# Substitutions in a minibinder against protocadherin gamma-A3

The target is a cadherin domain of human protocadherin gamma-A3.

Target sequence: PTEELEIKIGELTVPGTRFPIKTAFDPDVGINSLQNYKLSPNDYFSLAVNSVSEGAKYPELVLERALDREKKEIHQLVLVASDGGDPVHSGNLHIQVIVLDANDNPPMF

Starting binder sequence: GPYYNRIVFRDAKGRVVRQIPASDDAPRQYFVFADLANDRYSILIPRGNTIEAHLAKSTDPEEIAREAAAIVRRIRRRQ

A model of the two together, with the target as the first chain:
Amino acid sequence: PTEELEIKIGELTVPGTRFPIKTAFDPDVGINSLQNYKLSPNDYFSLAVNSVSEGAKYPELVLERALDREKKEIHQLVLVASDGGDPVHSGNLHIQVIVLDANDNPPMF
Amino acid sequence: GPYYNRIVFRDAKGRVVRQIPASDDAPRQYFVFADLANDRYSILIPRGNTIEAHLAKSTDPEEIAREAAAIVRRIRRRQ
Repeated sequence: PTEELEIKIGELTVPGTRFPIKTAFDPDVGINSLQNYKLSPNDYFSLAVNSVSEGAKYPELVLERALDREKKEIHQLVLVASDGGDPVHSGNLHIQVIVLDANDNPPMF
Repeated sequence: GPYYNRIVFRDAKGRVVRQIPASDDAPRQYFVFADLANDRYSILIPRGNTIEAHLAKSTDPEEIAREAAAIVRRIRRRQ
């Protein structure tokens, strides 16, 4: 099964911002059995895999460099998680990153 | 617990670099990420299957926390 995630990022968002990604892949396999996470090639984001208590692991999308809406307004990314089984089981998360104009930040009230 | 009304600031490596008291009793529903070298901060707000991130308008941690809390309260009033 394929899931979708939308990320709206103001173009001035600081590099180093981390976006926690829910592991929406099969919960019956257990998060510890997922051995490989792969992010589709791109120039702006990287993937970090973090451990939490009780051995659970989760991916975070990391903004590595400043965004420029004029260069690229929408980034389409795919996160693939797979186990180390035989046969291999895998799942996809489609991530659409929408870069917002600096003037589109939420207004102060 | 002493932690669930606190604002946690993380750096690019995910390390907690600062904590301050939240301005309300609501559970924390946002994160702040810091670029300490440039004194800039991003507010990350999860909403359902959407995550929004914006540059904070202030560099003062307490003002950043108030800015973030106001956004969260606005979202809650619409539910």

All structures and effects on binding described here are computed by a model rather than measured.

## Strand 3 and the loops

Trial 1 changes binder Phe33 to Tyr, and the calculation disfavors it. In the starting design, our first incumbent, this ring projects from strand 3 onto target Thr17 and Arg18. With tyrosine, the model cannot place the binder reliably. The only addition is a hydroxyl, which may lack room or a hydrogen-bonding partner here.

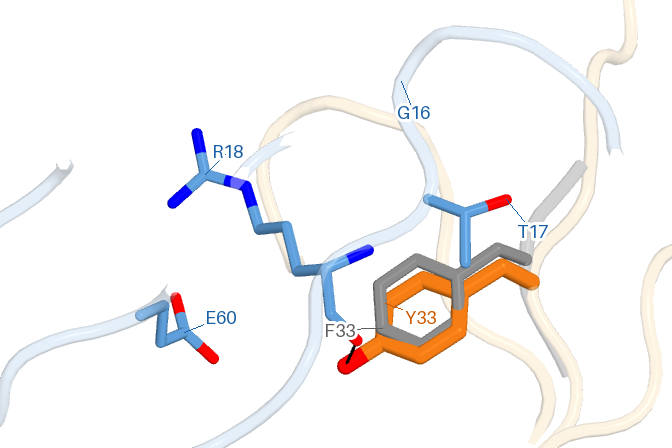
Binder Phe33 to Tyr, with the old side chain in gray, the new one in orange, and target Gly16, Thr17, Arg18 and Glu60 in blue. Each close-up shows one of several predicted models, with close polar atoms joined by dashes; the text counts only contacts that most of the models share.

Trial 2 combines Lys13 to Arg, Gln29 to Glu and Phe33 to Tyr, and the result is expected to be a weaker binder. In the incumbent's loops, Lys13 makes a backbone hydrogen bond to target Arg18, while Gln29 has no lasting partner. The variant's placement is uncertain. The tyrosine alone could account for that, so we learn little about the loop substitutions.

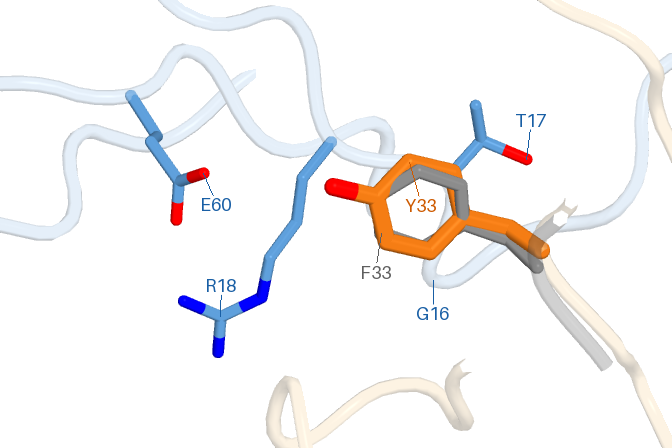
Binder Phe33 to Tyr in trial 2, beside target Gly16, Thr17, Arg18 and Glu60.

## The sheet face and its pairing edge

In trial 3, binder Ile51 to Ala leaves predicted binding about the same. Ile51 lies on strand 5, pairing its backbone with target Glu6 and Lys8 and resting its side chain against target Leu5, Ile7 and Phe19. Alanine keeps the pairing but packs only against Ile7, and neighboring binder Thr50 loses its hydrogen bond to target Glu6 and its contact with Lys8. The backbone pairing seems to matter more here than side-chain bulk. The incumbent keeps Ile51.

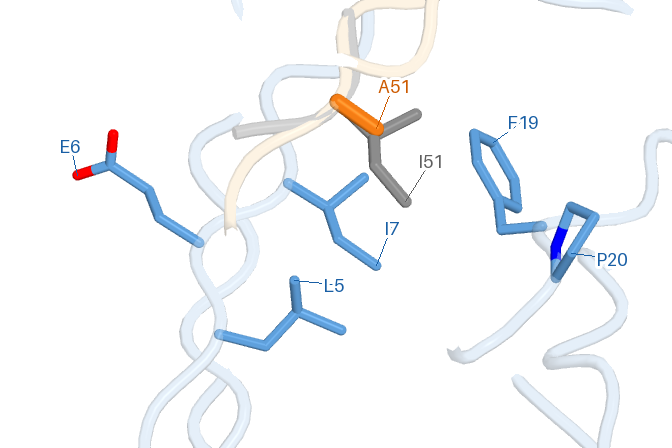
Binder Ile51 to Ala, among target Leu5, Glu6, Ile7, Phe19 and Pro20.

Trial 4, binder Ser42 to Trp, makes the design less likely to bind, by the model. This strand 4 serine hydrogen-bonds to target Thr17 and to the backbone of target Val14. An indole is probably too large for a site suited to a hydroxyl, and no convincing complex emerges.

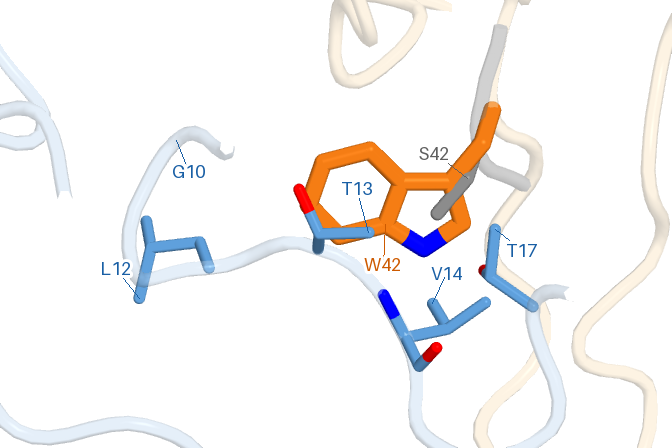
Binder Ser42 to Trp, overlaid on the earlier design's pose near target Leu12, Thr13, Val14 and Thr17.

Binder Lys57 to Phe, in trial 5, is disfavored by the calculation. The lysine sits in a loop with no persistent target contact, yet replacing it with an aromatic ring leaves the docking uncertain. The contacts do not explain this result.

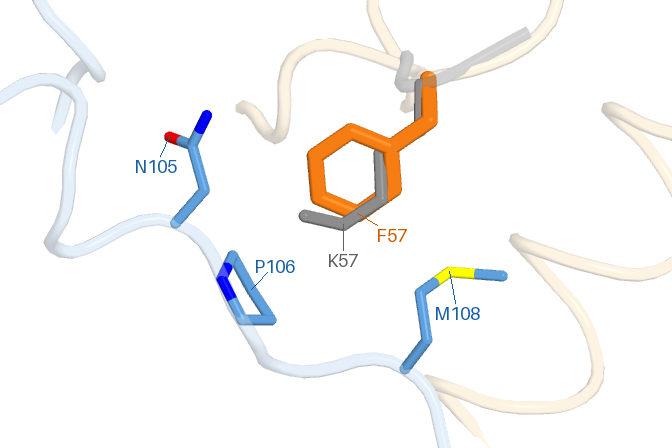
Binder Lys57 to Phe, superposed on the earlier design's pose beside target Asn105, Pro106 and Met108.

Trial 6 changes Phe33 to Ser, and a weaker binder is expected. Serine has little surface to offer target Thr17 and Arg18 in place of the ring, and the model finds no dependable arrangement. Taken with the tyrosine result, this suggests that the starting interface prefers a purely nonpolar ring here.

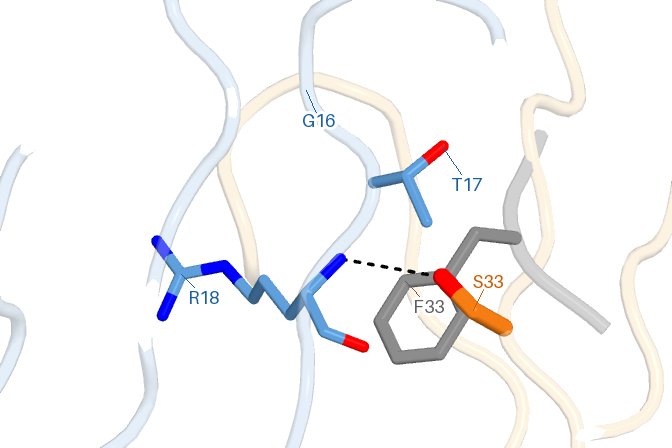
Binder Phe33 to Ser, facing target Gly16, Thr17 and Arg18.

With binder Thr50 to His, trial 7 lowers the modelled likelihood of binding. From strand 5, the threonine hydrogen-bonds to target Glu6 and lies against both Glu6 and Lys8. The histidine variant has no well-defined binding mode. Threonine's branched side chain suits a beta strand and holds its hydroxyl close to the backbone, a geometry that an imidazole may not reproduce.

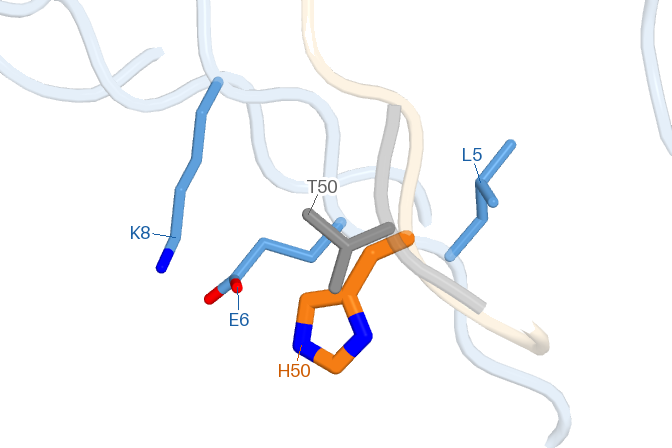
Binder Thr50 to His, alongside target Leu5, Glu6 and Lys8.

Trial 8 takes binder Ser42 to Asp, which the calculation disfavors. The complex is too uncertain to tell what becomes of the hydrogen bonds to target Val14 and Thr17. Aspartate is much smaller than tryptophan, but it brings a charge and cannot ordinarily donate a hydrogen bond. Both results fit a preference for a small, neutral hydroxyl.

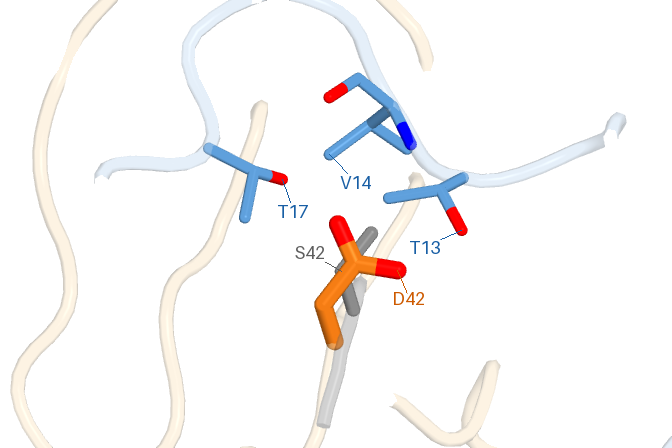
Binder Ser42 to Asp, laid onto the earlier design's pose by target Thr13, Val14 and Thr17.

In trial 9, Lys13 to Asp gives what is expected to be a weaker binder, with no reliable placement. The incumbent's hydrogen bond from this position to target Arg18 uses the backbone, which aspartate could also supply. One might even expect an acid to suit the nearby arginine, so the contacts offer no clear explanation.

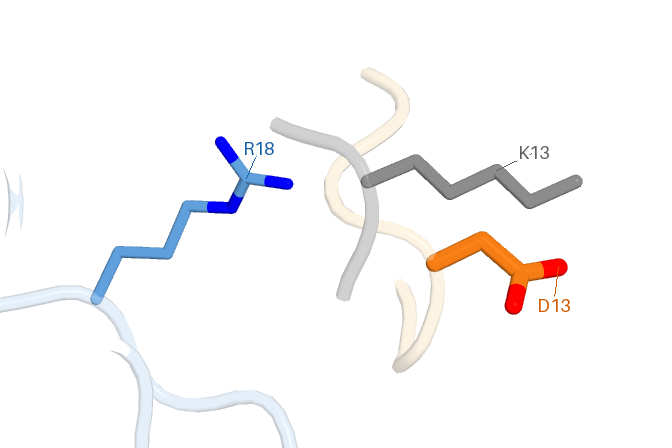
Binder Lys13 to Asp, next to target Arg18.

Trial 10 brings together binder Phe33 to Tyr, Ser42 to Trp and Leu55 to Pro, and the model finds the combination less likely to bind. Leu55, on strand 5, touches target Leu12 in the incumbent, but the variant's contacts cannot be read with confidence. The tyrosine and tryptophan are each disfavored alone, so the proline's effect is unknown. The starting design remains the incumbent.

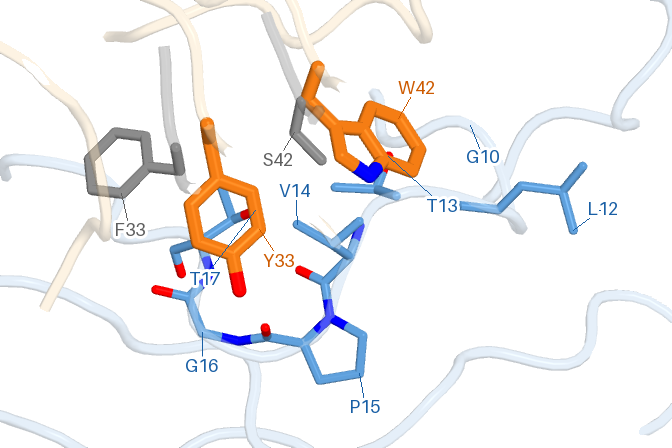
Binder Phe33 to Tyr and Ser42 to Trp, overlaid on the earlier design's pose with target Gly10 and Leu12 through Thr17.

## The helix and the sheet

Trial 11 changes binder Ile71 to Leu and is strongly favored by the calculation. Neither side chain at this helix position makes steady contact with the target, and the differences appear on the sheet. Binder Phe33 gains target Gly16 and lets go of Arg18, while binder Glu52 comes to rest against target Leu100.

Leucine generally suits a helix better than isoleucine, and its different branching may adjust how the helix supports the sheet, though that is an inference. The Leu71 design becomes the incumbent.

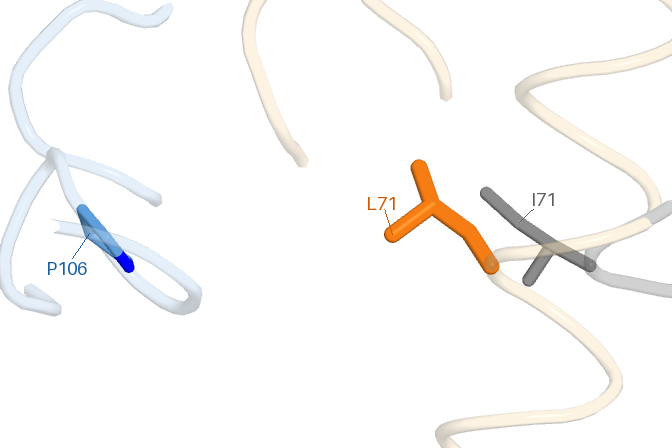
Binder Ile71 to Leu, shown with target Pro106.

Trial 12 applies Phe33 to Tyr to this incumbent, and the variant is expected to be a weaker binder. Phenylalanine covers target Val14, Gly16 and Thr17, whereas tyrosine lies against Thr17 and Arg18. The hydroxyl may steer the ring off the nonpolar valine and the flat surface of the glycine. Phe33 stays.

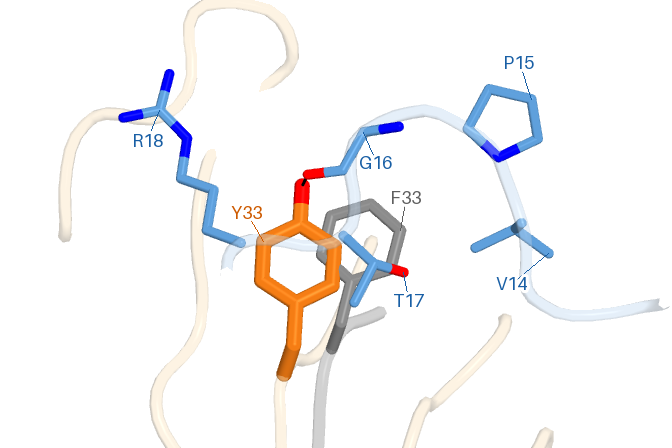
Binder Phe33 to Tyr, against the target stretch from Val14 to Arg18.

## Around the target's Leu12 to Pro20 segment

Trial 13 combines binder Lys13 to Arg, Asp35 to Gln and Leu55 to Pro, giving a design far more likely to bind, by the model. Where Lys13 only grazes target Arg18, Arg13 also brushes target Asn50 and Glu60. On strand 3, Asp35 touches target Val14, while Gln35 lies along target Thr17 and Arg18. Pro55 keeps the contact with target Leu12 and adds Thr13.

The surrounding contacts shift as well. Binder Arg10 gains target Pro20, and binder Ala37 gains target Gly16. Binder Phe33 leaves target Gly16 and Thr17, and binder Ser42 gives up its hydrogen bond to the target's Val14 backbone. Plausibly, the longer, neutral glutamine takes over surface that the ring had covered, while proline fits compactly against the target loop. No variant isolates any of these substitutions, so the credit stays with the set, and all three pass into the new incumbent.

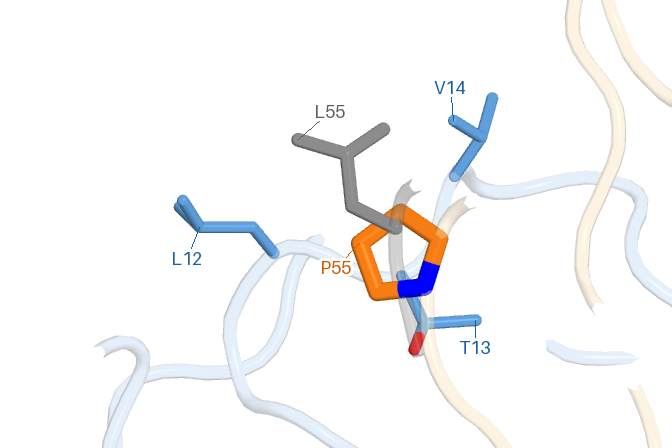
Binder Leu55 to Pro, beside target Leu12, Thr13 and Val14.

Binder Leu44 to Tyr, in trial 14, is heavily disfavored by the calculation. Leu44 reaches from strand 4 to target Phe19, making a hydrophobic contact, and with tyrosine the model no longer settles on a complex. A long, rigid ring with a polar tip probably fits poorly where leucine meets the phenylalanine. Leucine is retained.

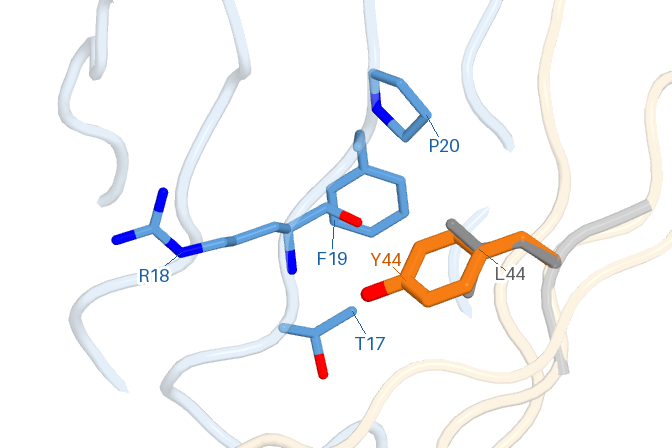
Binder Leu44 to Tyr, superposed on the earlier design's pose with target Thr17, Arg18, Phe19 and Pro20.

Trial 15 introduces binder Gln19 to Asn, Tyr30 to Lys and Phe33 to Tyr, and the calculation has no clear preference. Binder positions 19 and 30, on strands 2 and 3, have no steady target partner before or after. Phe33 by now rests on target Pro20, a contact that Tyr33 does not hold in this variant. That contact may be dispensable, although effects within the set could cancel. The incumbent stands.

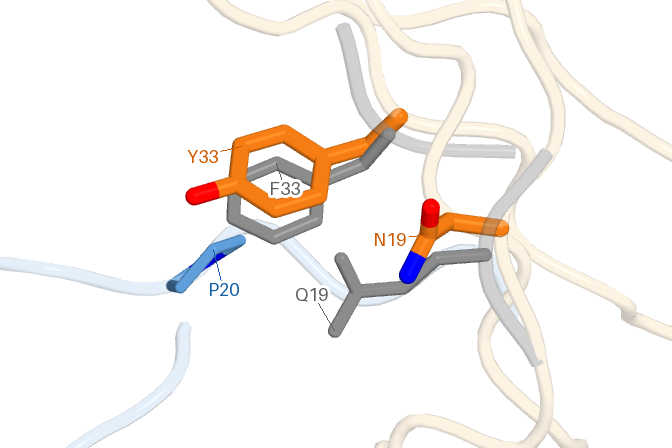
Binder Phe33 to Tyr and Gln19 to Asn, drawn with target Pro20.

Trial 16 makes binder Phe33 to Tyr alone, and the design is about as likely to bind as the incumbent, by the model. Tyrosine keeps the contact with target Pro20, and binder Asn38 gains a hydrogen bond to the backbone of target Pro15. A substitution disfavored earlier is thus tolerated, presumably because the ring no longer lies against target Thr17 and the hydroxyl has room. It is not carried forward.

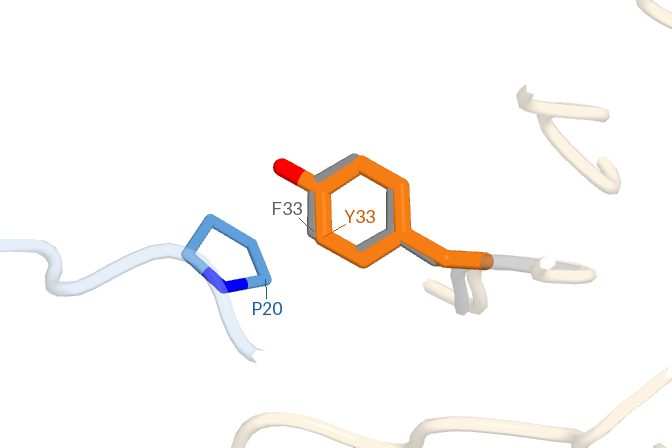
Binder Phe33 to Tyr, next to target Pro20.

## Strand 1 and the periphery

Trial 17 changes Arg10 to Leu, Asn38 to Arg and Arg74 to Pro, and a far weaker binder is expected. On strand 1, Leu10 loses both the salt bridge to target Glu60 and the contact with target Pro20. In the binder's loop, Asn38 only skims target Val14 and Pro15, whereas Arg38 sits against Pro15 and hydrogen-bonds to its backbone. In the helix, Pro74 loses the arginine's glancing contact with target Asn105.

Elsewhere, binder Gln35 trades its contact with target Thr17 for a hydrogen bond to the Arg18 backbone, binder Ile51 regains target Phe19, and binder Glu52 leaves target Leu100. The lost salt bridge and a proline within a helix are both plausible causes of the decline, and this trial cannot separate them. None of the substitutions is kept.

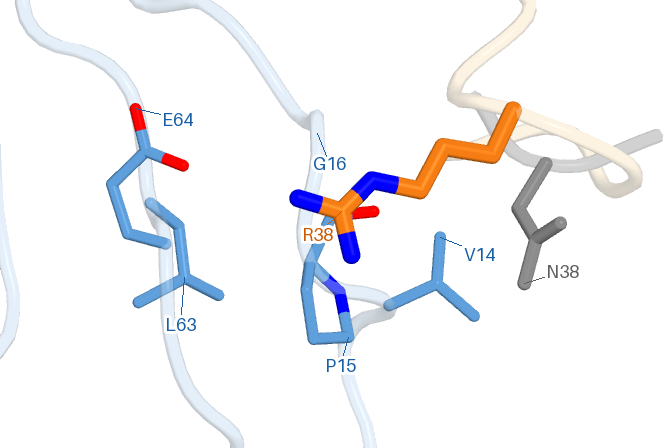
Binder Asn38 to Arg, with target Val14, Pro15, Gly16, Leu63 and Glu64.

In trial 18, binder Pro2 to Asn makes little difference to predicted binding. Neither residue engages the target from this loop near the amino terminus, which fits the neutral result, and the incumbent is unchanged.

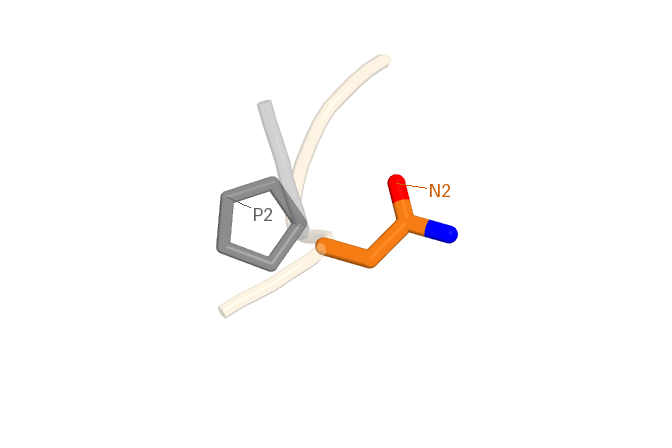
Binder Pro2 to Asn, with no target residue near enough to draw.

## The interface as a whole

The best design is the one from trial 13, carrying Lys13 to Arg, Asp35 to Gln, Leu55 to Pro and Ile71 to Leu. It is expected to be a far stronger binder than the start, and its interface is predicted with confidence.

Final binder sequence: GPYYNRIVFRDARGRVVRQIPASDDAPRQYFVFAQLANDRYSILIPRGNTIEAHPAKSTDPEEIAREAAALVRRIRRRQ

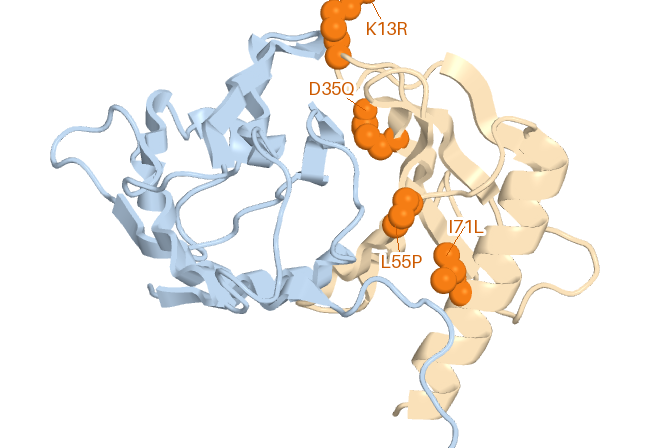
The final complex, with the target in pale blue, the binder in pale orange, and side chains that differ from the start as orange spheres.

The predictions favor a binder that pairs a strand with the target, here through the backbones of binder Asn49, Ile51 and Ala53 against target Glu6, Lys8 and Gly10. Along that edge, binder position 51 tolerates alanine, while position 50 prefers threonine, with its hydrogen bond to target Glu6, over histidine. On the binder's sheet face, the model prefers an aliphatic Leu44 against target Phe19 and a small, neutral Ser42 at target Thr17.

The favored design also keeps a positive Arg10 opposite target Glu60 and has leucine at helix position 71, which appears to act indirectly. Binder Gln35 against target Thr17 and Arg18, binder Pro55 against target Leu12 and Thr13, and binder Arg13 are supported only as a group. Binder position 33 prefers phenylalanine while it lies against target Thr17, but accepts tyrosine once it sits by Pro20.

In the binder backgrounds tried, the predictions argue against tryptophan or aspartate at 42, tyrosine at 44, aspartate at 13 and phenylalanine at 57, and against the combination that removes Arg10, adds Arg38 and puts proline into the helix.